Mutating an antibody Fv against an Aeromonadaceae DUF4250 domain-containing protein

Target sequence: MDRAQLERMDTHMVLSILNEKLRIECDSLDALLSRYELDRGWLSARMAQIGYRYDSQSNQFRAA

Starting Fv: VH: QITLKESGPTLVKPTQTLTLTCTFSGFSVTSSGFRASWIRQPPGKALEWLALIRASDNQNNNPSLKSRLTVTKDTSKNQVVLTMTNMDPVDTATYYCARLTSDGYFDYWGQGTLVTVSS VL: DIQMTQSPSSLSTSVGDRVTITCRASQGIIDYLAWYQQKPGKAPKLLIYEASELASGVASRFSGSGSGTDFTFTISSLQPEDVATYFCQQTYSHTYTFGQGTKLEIK

A model of the two together, with the target as the first chain:
């Protein structure tokens, strides 16, 4: 999984993949950004398009 | 201690290809989380971001210049290299390399190198 | 592209004065904004990140505030060494864009 693949992908699919990685592989958003070389601003903007925001308590993107 | 230094020609003729090199000291271009950009500043004008390259060689380029830009790494020399084709006098600027965080902030900059494009 | 518009374009004040510079984004960027100082012939220096966070080693007289589209940079008491151009940068989009700058001078 890389940035170019995510950029071409449906945004709900991106949400599903990111939340799976946060559940299984990454303890935090910072760990996710580092491991997959993602940019925080871009990712936040993408998730905001469907009304989702990162929640540090659950370590998941959730509807806001 | 992290430092960046740009090197390359200071004068280029129109239509020629510019190649600039940024040498990193104190940080490896292969380190996890490595991100570097090229940024230029025409005399007296705003900064313009050109391109970003990551540890994996994954990159983003400014859409307005995308067809003219190539960014590569030479890991044996700990360097990032910008190649920009078909130079024009409007490309006259100081060219900087900079390291950035995953949040997009440029926390370390090279000193810059002025490139003049003139006949 | 997200356009960043600064105000004023130049400013001349006295040592000890409070300086205020504003930056407006053409769309909401949450708090993904940085402020830089650039002295003539020098590379930019990061002062503020995440709209309000002071970068390491930066004097406490510098501060930032705002979210969404409207951001403010403040120098609480201008010092002679603060003569420079200041500019904002949005980090919300991966096509990074900068404000045109505000040139700060001392009367």
């Amino acid at each position: 999984m890389d940035r170019a693949q995510l950029e071409r992908m449906d945004t709900h699919m991106v949400l599903s993949i990111l939340n799976e990685k946060l559940r299984i592989e990454c303890d935090s958003l910072d760990a996710l950004l580092s491991r997959y070389e993602l940019d925080r601003g871009w990712l936040s903007a993408r998730m905001a398009q469907i009304g989702y925001r990162y929640d540090s308590q659950s370590n998941q993107f959730r509807a806001a | 201690q992290i430092t960046l230094k740009e090197s390359g020609p200071t004068l280029v003729k129109p239509t020629q290809t510019l190649t600039l090199t940024c040498t990193f000291s104190g940080f490896s271009v292969t380190s996890s989380g490595f991100r570097a950009s090229w940024i230029r500043q025409p005399p007296g004008k705003a900064l313009e971001w050109l391109a970003l390259i990551r540890a994996s060689d994954n990159q983003n380029n400014n859409p307005s210049l995308k067809s003219r830009l190539t960014v590569t790494k030479d890991t044996s020399k700990n360097q990032v290299v910008l190649t920009m084709t078909n130079m024009d006098p409007v490309d006259t600027a100081t060219y900087y390399c900079a390291r950035l965080t995953s949040d997009g902030y440029f926390d370390y900059w090279g000193q810059g190198t002025l490139v003049t494009v003139s006949s | 592209d997200i356009q960043m518009t600064q105000s004023p374009s130049s400013l001349s004040t006295s040592v000890g004065d409070r300086v205020t510079i504003t930056c407006r984004a053409s769309q909401g960027i949450i708090d993904y904004l940085a402020w830089y100082q650039q002295k003539p012939g020098k590379a930019p220096k990061l002062l503020i990140y995440e709209a309000s966070e002071l970068a390491s080693g930066v004097a406490s007289r510098f501060s930032g505030s705002g979210s969404g589209t409207d951001f403010t940079f403040t120098i609480s008491s201008l010092q002679p060494e603060d003569v420079a151009t200041y500019f904002c940068q949005q980090t919300y989009s991966h096509t990074y864009t900068f404000g045109q700058g505000t040139k700060l001078e001392i009367k």

The site on this DUF4250 protein is mostly helical. Helices supply R3, E7, D30, L33, S34, R40, G41, W42, S44, A45 and A48, a loop supplies E37, L38 and D39, and Y52 and R53 lie in a strand. Antibody residues are labelled heavy or light, and numbering runs sequentially along each chain shown. All structures and binding effects here are computed estimates, and none has been tested in the laboratory. Each trial modifies the current lead, initially the starting Fv.

Trial 1. Heavy A55S + heavy N60H comes out behind in the prediction. These CDR-H2 mutations add a hydroxyl and exchange an amide for an imidazole ring. Neither the starting Fv nor the variant is placed reliably on the target, so contacts cannot explain the result.

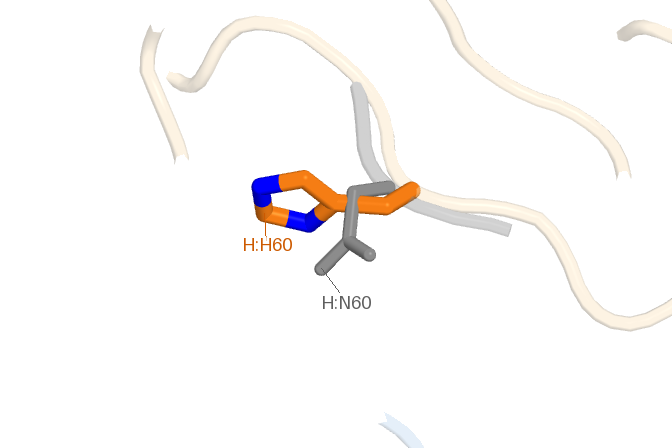
Heavy N60H, with the old binder laid onto the new pose and no target residue near enough to draw; close-ups show old side chains in gray, new ones in orange and target residues in blue. These views use one predicted model apiece and draw its polar contacts as dashes; some don't hold up in repeat predictions, and the text doesn't count them.

Trial 2. With heavy G33L + heavy R54H, the prediction is essentially unchanged. CDR-H1 gains a hydrophobic side chain, and CDR-H2 trades a positive charge for a shorter, mostly neutral residue. The binding mode remains uncertain, and the starting Fv stays the current lead.

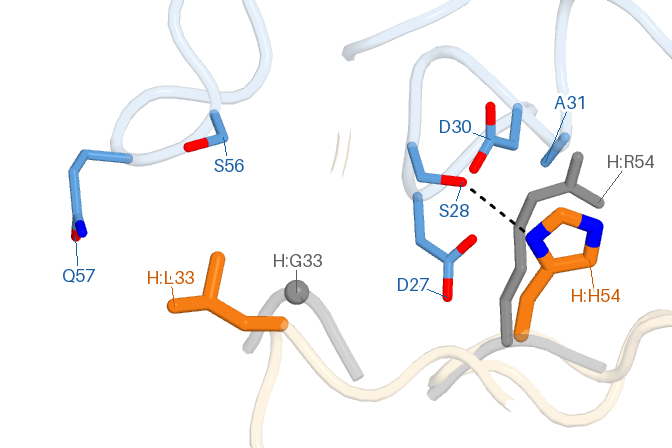
Heavy R54H and heavy G33L near target D27, S28, D30, A31, S56 and Q57, with the old binder laid onto the new pose.

Trial 3. The predicted effect of heavy L52D + heavy N60S is negative. In CDR-H2, an acid replaces a hydrophobic residue and a small hydroxyl replaces an amide. Without a dependable complex, the loss cannot be traced to any contact.

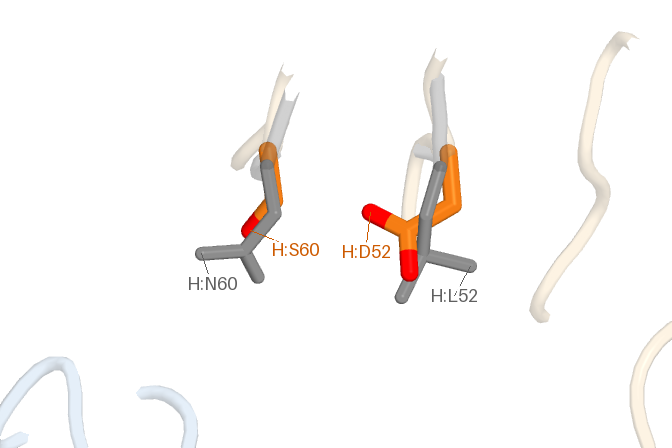
Heavy N60S and heavy L52D, with the old binder laid onto the new pose and no target residue within drawing range.

Trial 4. Light S93G + light H94D comes out far ahead in the prediction. The Fv now adopts a well-defined pose. In CDR-L3, light G93 hydrogen-bonds backbone to backbone with target G41, while light D94 hydrogen-bonds to target W42 despite the like charge of nearby target E7. Glycine may let the loop approach the helix closely, although the two contributions cannot be separated. Both mutations are carried forward.

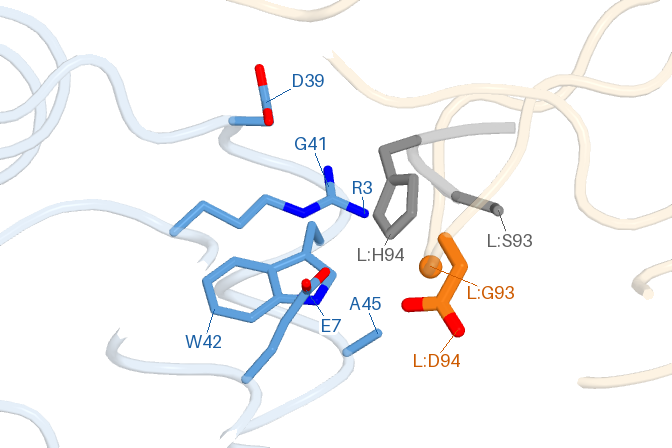
Light H94D and light S93G beside target R3, E7, D39, G41, W42 and A45.

Trial 5. Light Y92F + light G93A has a strongly negative predicted effect. Light Y92 rests against target S44 and A45, whereas phenylalanine, lacking the hydroxyl, keeps only A45. Light A93 loses the backbone bond to target G41, and light D94 now lies near another acid, target D39. Even a methyl group may crowd this part of CDR-L3, though the missing hydroxyl could also matter.

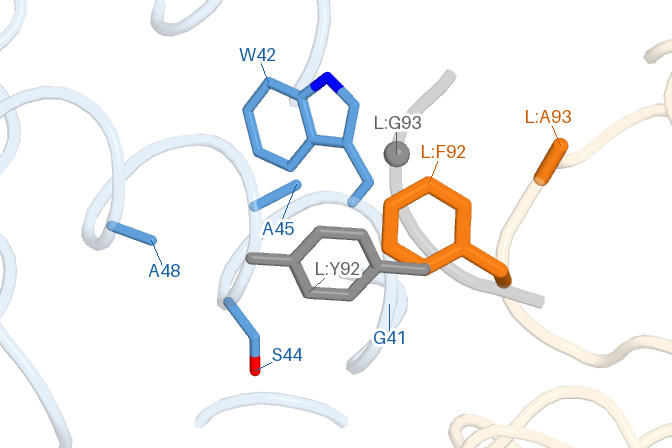
Light Y92F and light G93A with target G41, W42, S44, A45 and A48.

Trial 6. Heavy N60W + heavy D103N falls far behind the current lead in the prediction. Heavy position 60 lies against target R3 before and after. In CDR-H3, heavy N103 still touches target R40, but the neutral amide cannot keep the aspartate's salt bridge. That loss may contribute, even though target R40 gains a hydrogen bond with heavy Y105 and a salt bridge with light E50, and the like-charge pairing with target D30 disappears.

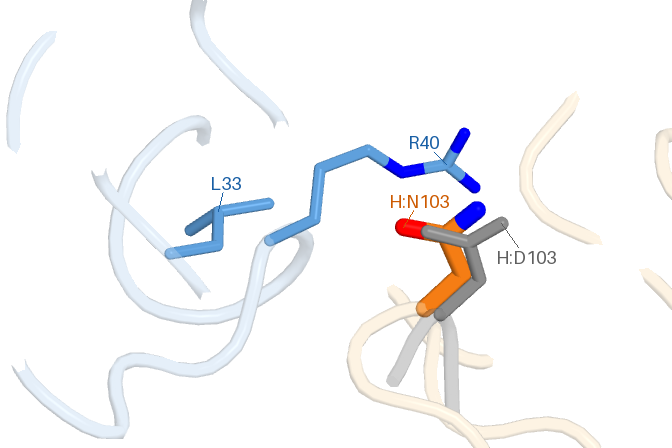
Heavy D103N beside target L33 and R40.

Trial 7. For heavy D103L + light D94T, the predicted effect is large and negative. Leucine keeps contact with target R40 but gives up the salt bridge. Threonine leans on target W42 without the former hydrogen bond, and light G93 loses its backbone bond to target G41. New polar contacts, from heavy R35, heavy S102 and light E50 to target L33, D30 and R40 respectively, apparently do not compensate.

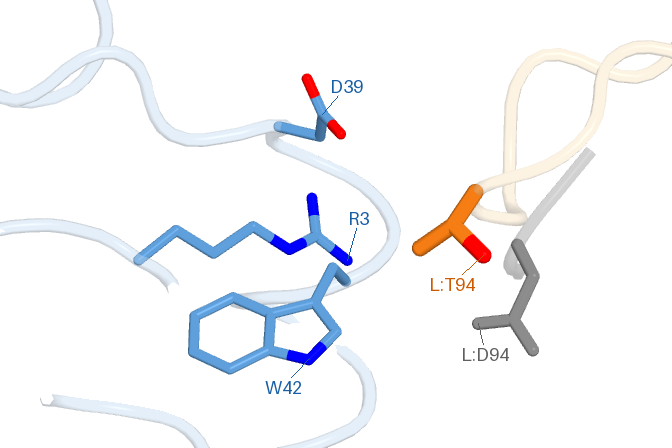
Light D94T with target R3, D39 and W42, the old binder laid onto the new pose.

Trial 8. Heavy A55L + heavy S56R comes out about level in the prediction. Both CDR-H2 positions retain their backbone hydrogen bonds to target E37. Heavy R56 replaces the serine's side-chain hydrogen bond with packing and a salt bridge to that glutamate, and also bonds to the backbone of target R35. Heavy N58 gains a hydrogen bond to target E37. The cost of ordering and desolvating an arginine may offset these additions. Neither mutation is kept.

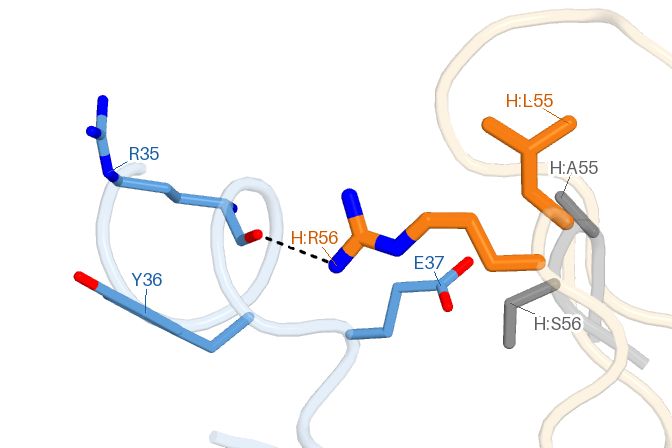
Heavy S56R and heavy A55L beside target R35, Y36 and E37.

Trial 9. Heavy R35G + light T91H lands far behind in the prediction. In the current lead, heavy R35 of CDR-H1 forms a salt bridge with target D39 and a hydrogen bond to the backbone of target L38, while light T91 only grazes target G41. The variant has no reliable placement. Losing the arginine is a plausible cause, but the bulkier histidine could also disturb CDR-L3.

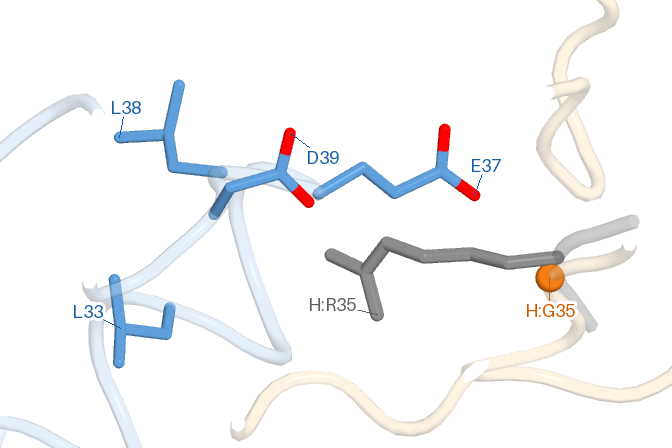
Heavy R35G with target L33, E37, L38 and D39.

Trial 10. The predicted effect of heavy R35S + heavy N60Q is strongly negative. Serine has neither the reach nor the charge to reproduce the arginine's bonds, and glutamine lengthens a side chain that lay against target R3. The pose again becomes uncertain. Two different pairs that remove heavy R35 now give the same result, suggesting that it anchors the Fv to the target loop.

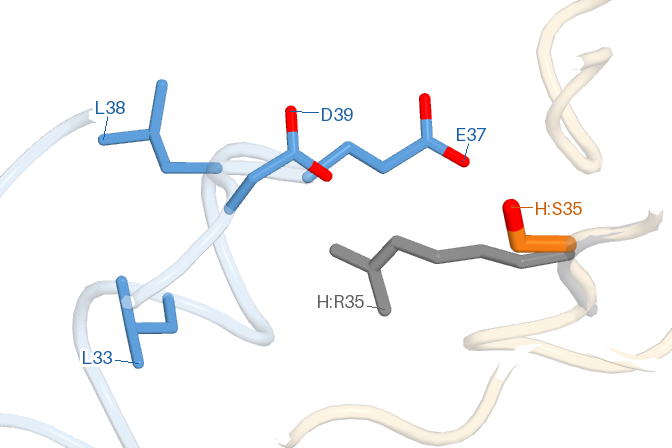
Heavy R35S near target L33, E37, L38 and D39, with the variant laid onto the earlier design's pose.

Trial 11. Heavy R54F + light G93S comes out far behind in the prediction. Phenylalanine preserves CDR-H2 packing against target E37 and removes a positive charge near target R3. However, it forfeits the hydrogen bond to the target E37 backbone and the salt bridge with target D39. Light S93 merely brushes target G41, where glycine made a backbone bond. Either mutation could be responsible, despite new hydrogen bonds from heavy R35, heavy N58 and light Y96.

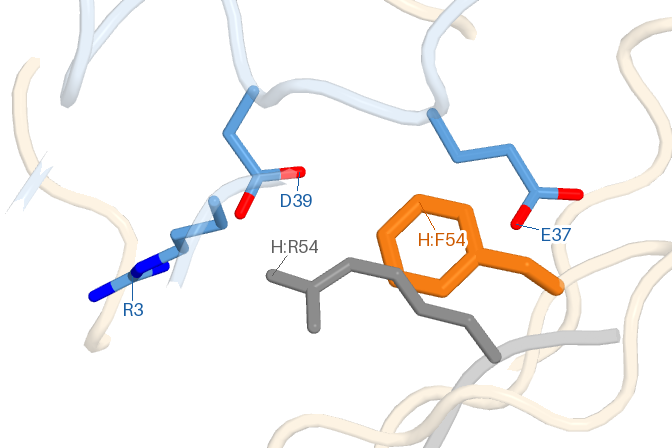
Heavy R54F beside target R3, E37 and D39.

Trial 12. Heavy S102Q + light I30W has a positive predicted effect. Heavy S102 made only glancing contact with target R40, as did light I30 with target R53. Heavy Q102 in CDR-H3 now hydrogen-bonds to the backbones of target D30 and S34, lies against L33, and pairs backbone to backbone with R40. Light W30 in CDR-L1 spreads over target S44, A48 and R53. Target W42 also gains a backbone bond with light G93 and packing from light D94. Both larger side chains seem to fill underused space, and the pair enters the current lead.

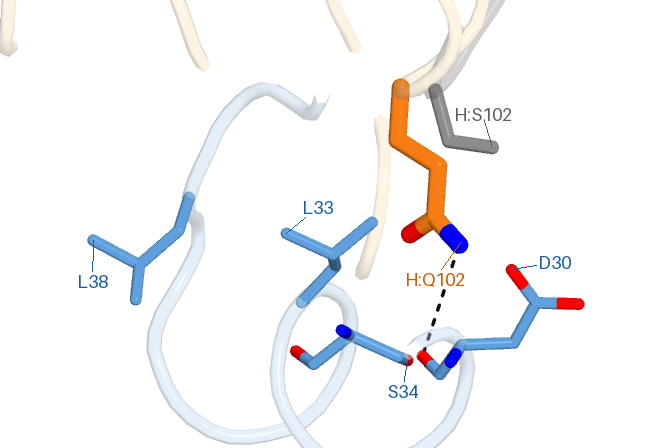
Heavy S102Q with target D30, L33, S34 and L38.

Trial 13. Heavy Q102D + light G93T drops far behind in the prediction. No trustworthy pose remains, so any explanation rests on the old contacts. Aspartate is shorter than glutamine, cannot donate side-chain hydrogen bonds, and would bring negative charge toward target D30. Branched threonine may obstruct the backbone approach to target G41 and W42.

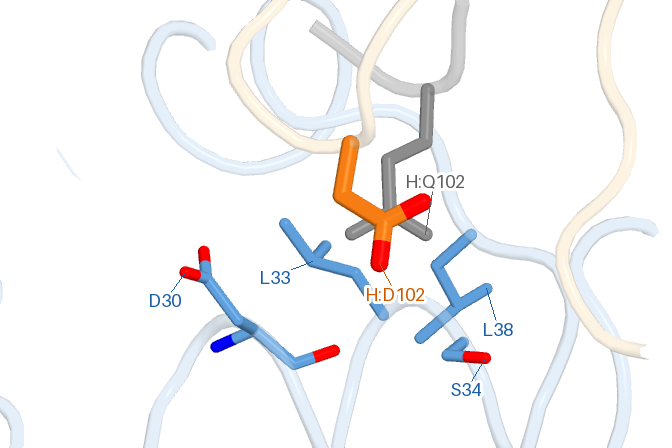
Heavy Q102D with target D30, L33, S34 and L38.

Trial 14. With heavy Q102L + light D94I, the predicted effect is strongly negative. Leucine fits against target D30, L33 and S34, but the glutamine's hydrogen bonds are gone. Isoleucine touches target R3 and W42 without the salt bridge that light D94 makes to R3 in the current lead, and light G93 loses its backbone bonds. Although heavy S32 and heavy R35 gain hydrogen bonds, hydrophobic contact appears a poor substitute for the polar network.

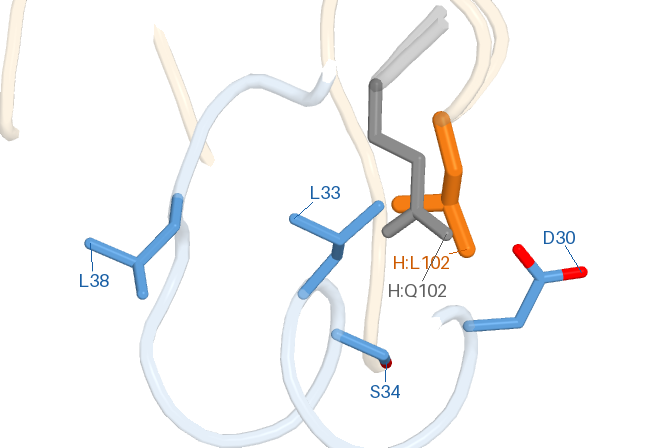
Heavy Q102L with target D30, L33, S34 and L38.

Trial 15. Heavy N58S + light Y32L comes out ahead in the prediction. Heavy position 58 only skims target E37 with either residue. In CDR-L1, light Y32 contacted target R40, G41 and S44 and hydrogen-bonded to S44, whereas leucine touches only R40. Light D94 also loses its packing against target W42. These contacts do not explain the gain. Both mutations are kept.

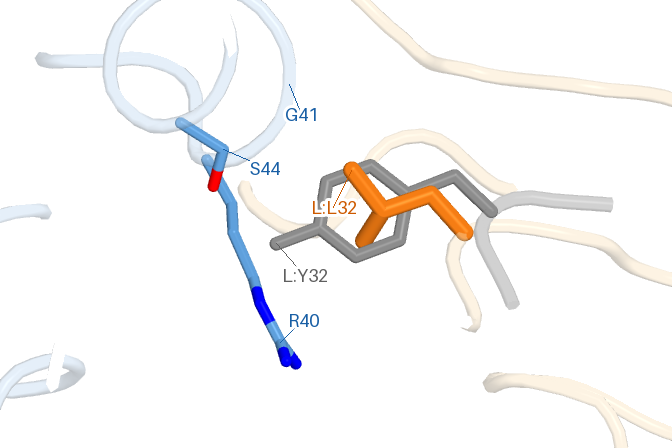
Light Y32L beside target R40, G41 and S44.

The best design overall comes from trial 15 and is far ahead of the starting Fv in the prediction, with a confidently modelled interface. It carries heavy N58S + heavy S102Q + light I30W + light Y32L + light S93G + light H94D.

Final Fv: VH: QITLKESGPTLVKPTQTLTLTCTFSGFSVTSSGFRASWIRQPPGKALEWLALIRASDSQNNNPSLKSRLTVTKDTSKNQVVLTMTNMDPVDTATYYCARLTQDGYFDYWGQGTLVTVSS VL: DIQMTQSPSSLSTSVGDRVTITCRASQGIWDLLAWYQQKPGKAPKLLIYEASELASGVASRFSGSGSGTDFTFTISSLQPEDVATYFCQQTYGDTYTFGQGTKLEIK

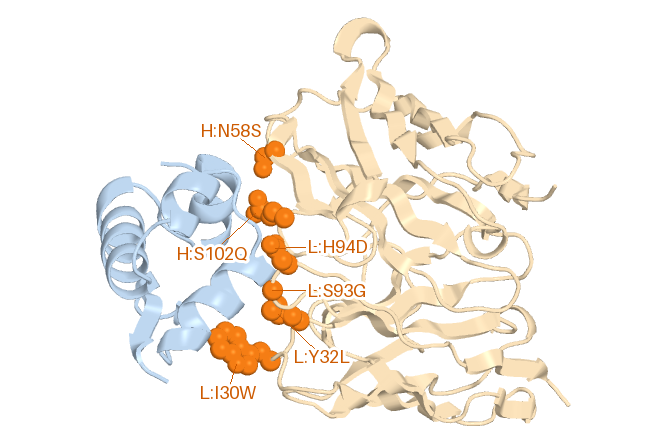
The whole final complex, with the target pale blue, the binder pale orange and side chains that differ from the start as orange spheres.

What does this target want from a binder? Every mutation comes paired, so single-position preferences are inferences. On the heavy chain, the predictions favor arginines at 35 and 54 facing target D39, with the backbone at heavy 55 and 56 holding target E37 and tolerating larger side chains. Heavy 102 suits a long, neutral hydrogen-bond donor such as glutamine. Aspartate is favored at heavy 103 against target R40, although in the final model the salt bridges to that arginine come from light D31 and light E50.

On the light chain, the predictions favor a broad aromatic at 30, leucine at 32, and tyrosine at 92 over target A45. They also favor glycine at light 93 for backbone pairing with target G41 and W42, and aspartate at light 94 opposite target R3. They argue against removing either of those heavy arginines, adding a side chain at light 93, neutralizing heavy D103 or light D94, and placing an acidic or purely hydrophobic residue at heavy 102.